User: How does this 67-residue minibinder sit on dTDP-4-dehydrorhamnose 3,5-epimerase?

Target: MDRGFEETEIDGVALVHTPVYRDERGRLQMIHDQDLFESAGRDVSFQRTLYSRSDRRVLRGLHIQTEPYTEAKLVSCLHGEIFDVAVDLRRGSETYGDAVTVRLSGDGTASLFIPRGFAHGFVALADDSVVHYMSDNEYAPDHASGVHWADHSVGIDWPVTDPVVAERDEKLGSLAAFTERHR

Starting design: NLYPSDEEYFEAIMTRIRRLQRRLEREQERARREGATPLSERKIRFVQKKLASARARLTAFLPWMKQ

In silico complex, binder last:
């Protein structure tokens, strides 16, 4: 697993492995390789990147941009460790409401590729966790939506109790509410 | 807050259990029809684990299930 796509339990969500070079000075890794995506038949053109820095127990999500501003993402942990989550919200999907969960760390080789139609979130498992995001669409706050992180019909087994969550994320509704709003 | 009543909370857990049961059946049928692969076996084990966890959560919140 030194370079390529590793399929997950939900179609379209994959771990993307890129080479890591280590020596006495530290670590170098290519985060995104367009040729890798093209050779795998994945039509993506990442247009923006950003990163966040979060202390242990900070939880962000579960966020999605809705049509016509749906976005694919490549999520990487550059430092620390996160429990990363993608929830399938694609209309008509056989896995609607199901989640992929994975641990990503600054010492690992994998990033999580999340196709359009998924909500994304994570919880930081270490202080000073740095998460890098690439997105293939523009930021559209008027189309920002999501599902509450603790929704029991999604049923994510978060490894942290009592996470630190922004008020905006605590006000997100249930999966049922999302489904009704975006029928 | 998220669930105004115990009934809505119960229904959310049951919705997840039903969804996982249907998914397990589909994944097992697909493996029978198309042949088992390492990925299909991983998907089945994943769903079985999630289903067991969801049932345990239900049991923990509904004491009448222990009578």

Expert: All structures and binding effects here are computed predictions, not laboratory measurements. Two binder helices present arginines and lysines to the target's acidic Glu9, Asp11, Glu94, Asp98 and Asp157. The binder's N-terminal loop rests against target His148, Asp151, His152 and Ser174.

User: Does the binder gain or lose affinity with p.Ile13Gln/p.Arg57His?

Expert: Ile13 has no stable contact, while Arg57 hydrogen-bonds to target His152 and pairs with Asp157. The mutant is predicted to lose much affinity. Gln13 grazes His152 and His57 holds neither partner. The lost charge pair may matter, though the substitutions aren't separated.

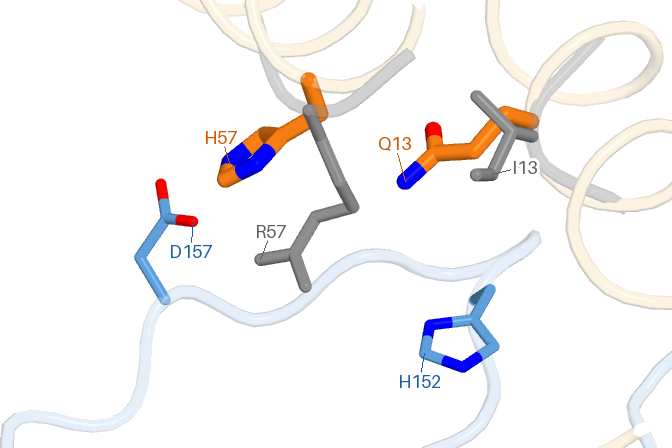
Substitutions p.Ile13Gln/p.Arg57His near target His152 and Asp157, with old side chains gray, new ones orange and target residues blue. In every panel, a dashed line is a polar contact in that particular model; the text counts only contacts that most of the models share.

User: Would p.Leu2Tyr be preferred over the starting design?

Expert: Leu2 lies against target His148, Asp151 and Ser174. Yes, the mutant is predicted to bind better and becomes the current lead. Tyr2 keeps those partners, adds Ala150 and hydrogen-bonds to Asp151, perhaps outweighing the contacts that binder Tyr3 loses.

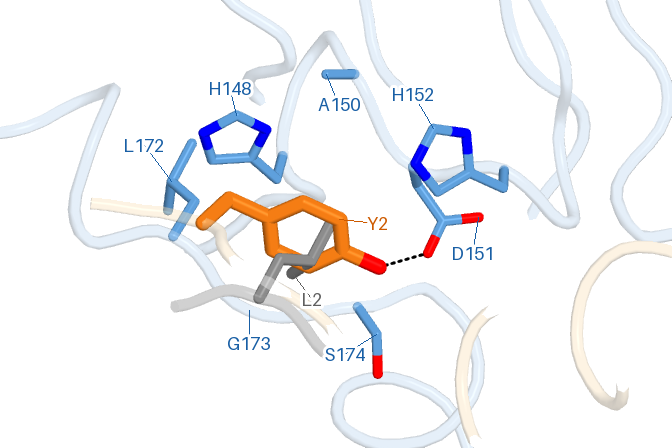
Substitution p.Leu2Tyr beside target His148, Ala150, Asp151 and Ser174.

User: What is the expected effect of p.Pro38Glu?

Expert: Pro38, in the second helix, has no lasting target contact. Binding is expected to diminish. Glu38 has none either, so contacts don't explain this; repulsion from the acidic surface is possible.

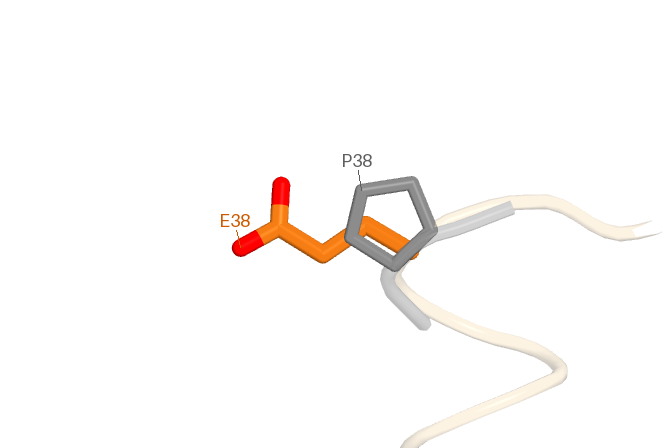
Substitution p.Pro38Glu, with no target residue nearby.

User: Does p.Arg42Gln make the binder stickier?

Expert: Arg42 bonds to the target's Glu7 backbone and forms a salt bridge with its Glu9. No, the mutant is modelled as less sticky. Gln42 only brushes both, probably because it is shorter and uncharged.

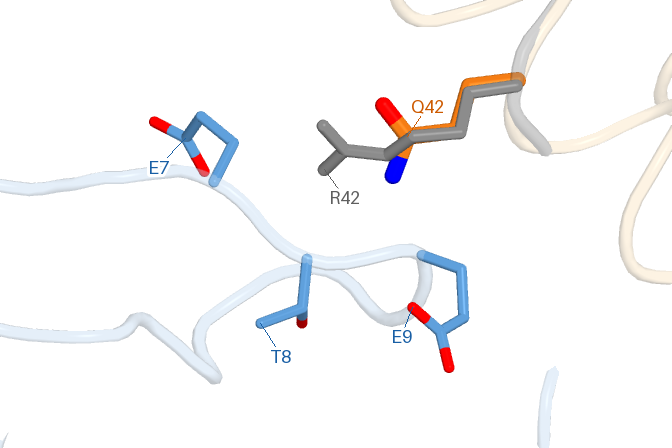
Substitution p.Arg42Gln beside target Glu7, Thr8 and Glu9.

User: Is p.Arg19Lys affinity-enhancing or affinity-reducing?

Expert: Arg19, in the first helix, pairs with target Asp98 and bonds to the backbones of Tyr96, Gly97 and Ser153. The substitution is expected to be strongly reducing. No reliable binding arrangement emerges. Lysine keeps the charge, suggesting that arginine's branched, hydrogen-bonding tip is what counts.

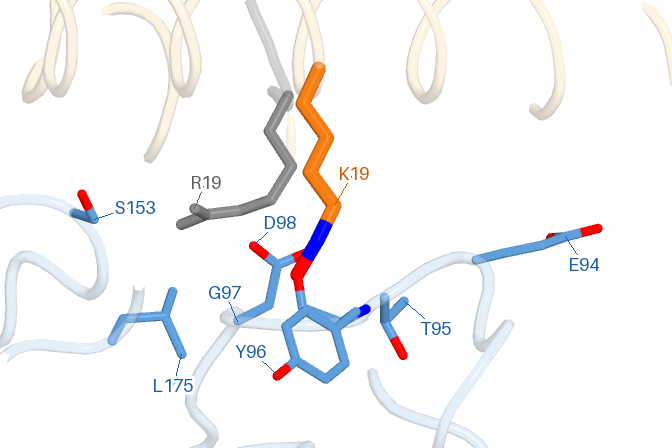
Substitution p.Arg19Lys among target Tyr96, Gly97, Asp98 and Ser153.

User: Does p.Tyr2Asn/p.Arg42His gain or lose affinity?

Expert: Tyr2 covers the patch around target Asp151, and Arg42 holds target Glu7 and Glu9. The mutant loses predicted affinity. Asn2 disengages, while His42 hydrogen-bonds to target Glu9 without a salt bridge. Either substitution could be responsible.

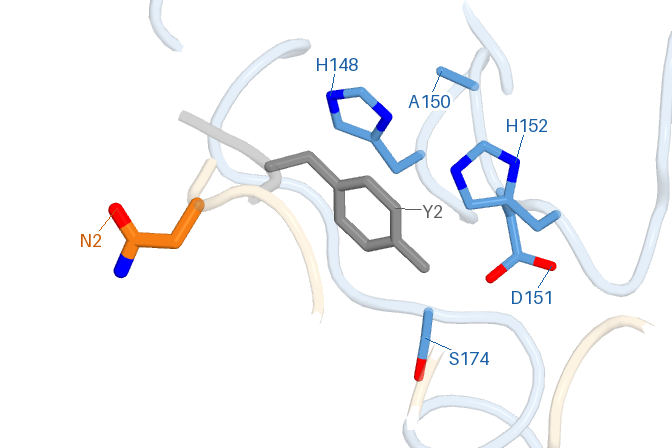
Substitution p.Tyr2Asn beside target His148, Asp151 and Ser174.

User: Would p.Leu20Ile/p.Arg42Lys be preferred over the current lead?

Expert: Leu20 skims target Asp98, and Arg42 spans target Glu7 and Glu9. No, the current lead is predicted to bind far better. Ile20 makes no stable contact, and Lys42 keeps the Glu7 bond but pairs with target Glu6 instead. Binder Lys50 also loses its bridge to Asp157, so the rearranged charge pairs may fit poorly.

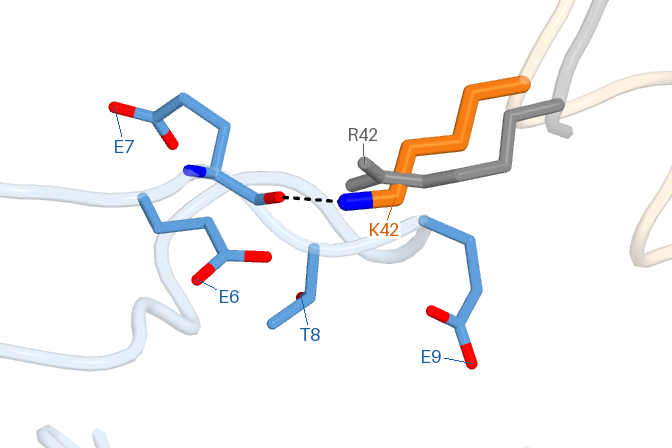
Substitution p.Arg42Lys beside target Glu6, Glu7 and Glu9.

User: What should p.Leu39Ser do to binding?

Expert: In the current lead, Leu39 leans on target Glu7. Binding is expected to diminish sharply. Ser39 loses that contact and binder Arg42 releases target Glu7 and Glu9, suggesting that leucine's bulk helps seat this part of the second helix.

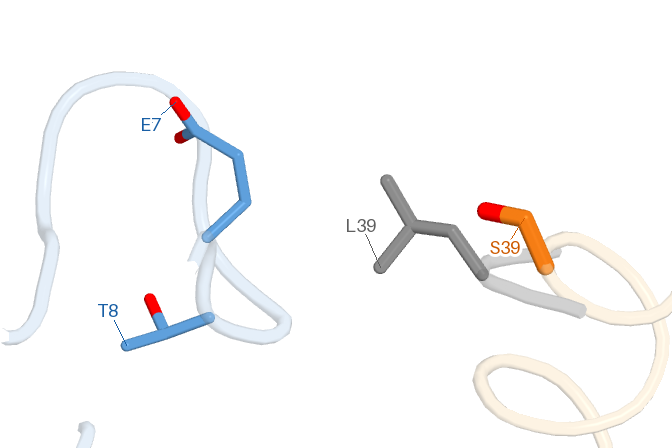
Substitution p.Leu39Ser near target Glu7 and Thr8.

User: Is the binder stickier with p.Lys43Glu?

Expert: Lys43 lies against target Glu9 and pairs with Asp11. No, it is predicted to be far less sticky. Its placement becomes uncertain, plausibly because those acidic residues repel the new glutamate.

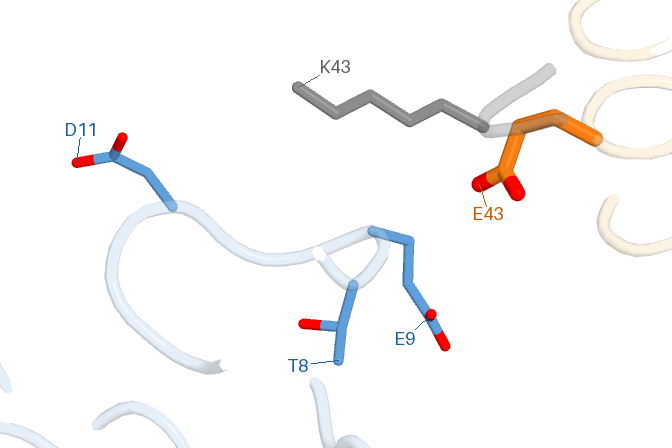
Substitution p.Lys43Glu near target Glu9 and Asp11.

User: Would p.Tyr9Glu/p.Arg16Gln enhance or reduce affinity?

Expert: On the first helix, Tyr9 touches target His152, and Arg16 runs along Ser153 to Gly155, bonding to the backbone. The pair is expected to enhance affinity and joins the current lead. Binder Glu9 hydrogen-bonds to His152, Gln16 keeps the Val154 backbone bond, and binder Ser53 gains a bond to Asp157, although Arg57 loses its bridge there. The new hydrogen bonds may help, but neither substitution can be credited alone.

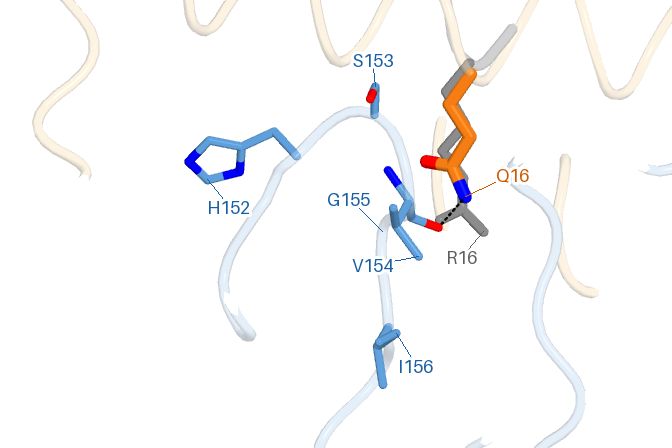
Substitution p.Arg16Gln along target Ser153, Val154 and Gly155.

User: Does reverting with p.Tyr2Leu gain or lose affinity?

Expert: Tyr2 now also bonds to the target's His152 backbone. Neither gain nor loss is predicted, so tyrosine stays. Leu2 covers much the same patch, and binder Tyr3 regains bonds to Asp151 and His152, possibly compensating. Tyrosine's earlier advantage seems to depend on the surrounding sequence.

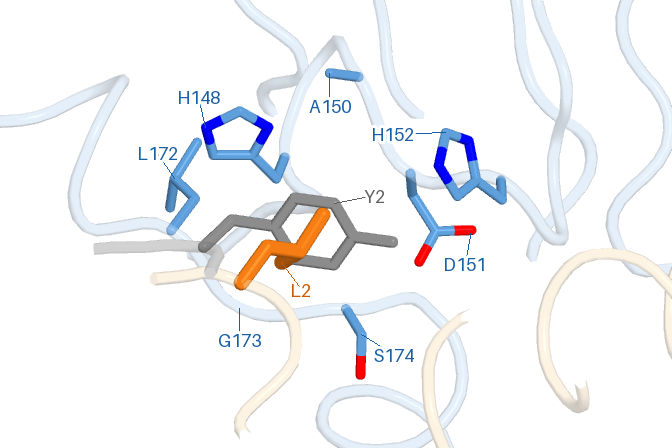
Substitution p.Tyr2Leu beside target His148, Asp151, Gly173 and Ser174.

User: Would p.Glu25Gln be preferred for engaging the target?

Expert: Glu25, in the first helix, has no regular target partner. No, neither version is predicted to bind better, and Glu25 stays. Gln25 also makes no stable contact, which probably explains the tie.

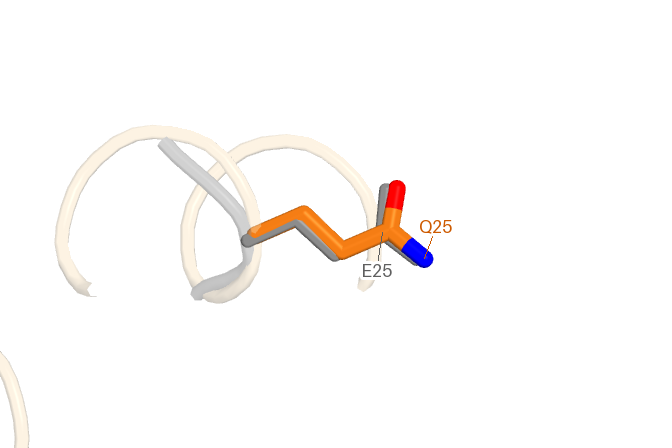
Substitution p.Glu25Gln, with no target residue nearby.

User: What effect is expected from p.Gln16Asn/p.Phe46Leu?

Expert: Gln16 touches target Ser153 and bonds to the Val154 backbone, while Phe46 rests on target Glu9. Binding is expected to diminish greatly. The shorter Asn16 misses that bond. Leu46 still meets target Glu9, but binder Lys43 and Lys50 lose their bridges to Asp11 and Asp157. Either smaller side chain might unsettle the interface.

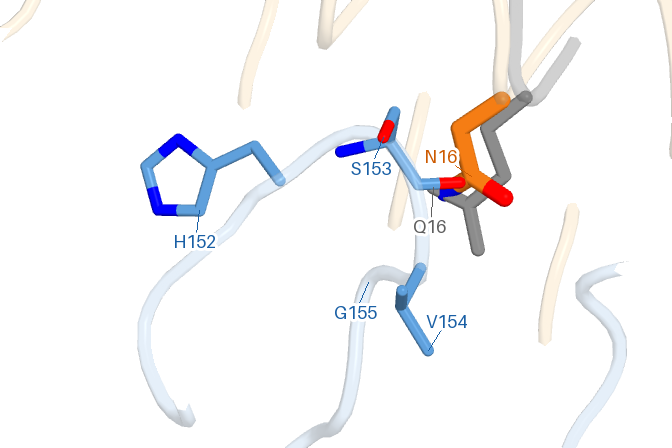
Substitution p.Gln16Asn along target Ser153, Val154 and Gly155.

User: Does p.Arg19Glu make it stickier?

Expert: Arg19 still links target Asp98 and the nearby backbone. No, the mutant is modelled as far less sticky, with no dependable bound position. Glutamate cannot donate those hydrogen bonds and probably repels Asp98.

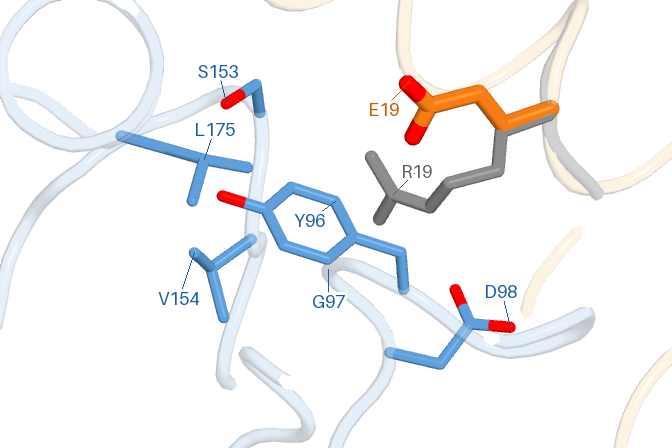
Substitution p.Arg19Glu overlaid on the earlier design's pose, near target Gly97, Asp98 and Ser153.

User: Is p.Lys50Asn/p.Trp64Arg enhancing or reducing?

Expert: On the second helix, Lys50 bonds to the target's Gly155 backbone and pairs with Asp157, while Trp64 has no persistent contact. The pair is expected to enhance affinity and is carried forward. Neither new residue engages the target steadily, but binder Tyr2 gains a bond to the Ser174 backbone, and Tyr3 bonds to Asp151 and the His152 backbone. Local contacts don't explain the gain, and the substitutions' separate effects are unknown.

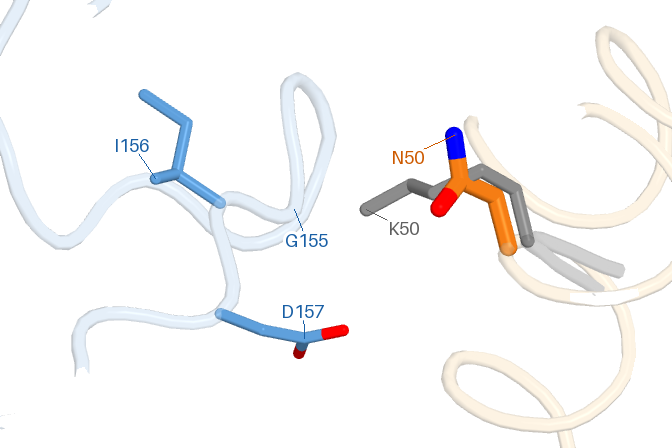
Substitution p.Lys50Asn near target Gly155, Ile156 and Asp157.

User: Does p.Arg19Ile gain or lose affinity?

Expert: Arg19 retains its bonds to target Tyr96, Gly97, Asp98 and Ser153. A large loss is predicted, and the mutant has no trustworthy placement. Isoleucine offers neither charge nor side-chain hydrogen bonds, again suggesting a specific need for arginine.

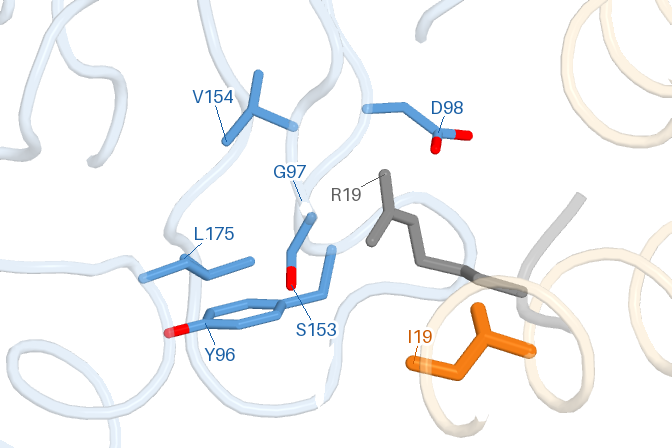
Substitution p.Arg19Ile among target Tyr96, Gly97, Asp98 and Ser153.

User: Which design comes out best?

Expert: The one carrying p.Leu2Tyr/p.Tyr9Glu/p.Arg16Gln/p.Lys50Asn/p.Trp64Arg is predicted to bind far better than the start, with a confidently modelled interface.

Its sequence: NYYPSDEEEFEAIMTQIRRLQRRLEREQERARREGATPLSERKIRFVQKNLASARARLTAFLPRMKQ

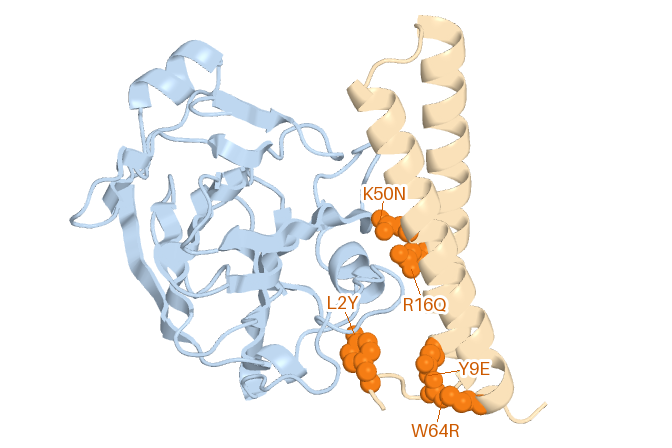
The final complex, with the target pale blue, the binder pale orange and side chains differing from the start as orange spheres.

User: What does this target want from a binder?

Expert: The predictions favor precisely placed positive side chains: Arg19 against target Asp98 and the surrounding backbone, Arg42 at target Glu7 and Glu9, and Lys43 at Asp11, with bulky Leu39 alongside. Binder Arg23, Arg26, Arg30 and Arg57 also meet the acidic loops, though none is varied alone.

Along target His148 to Gly155, they favor tyrosine or leucine at binder position 2, and hydrogen-bonding Glu9 and Gln16 together. Asn50 with Arg64 is also favored, for unclear reasons.

They argue against replacing Arg19, even with lysine, neutralizing Arg42, shrinking Leu39 to serine, shortening positions 16 and 46 together, or putting glutamate at binder positions 38 or 43.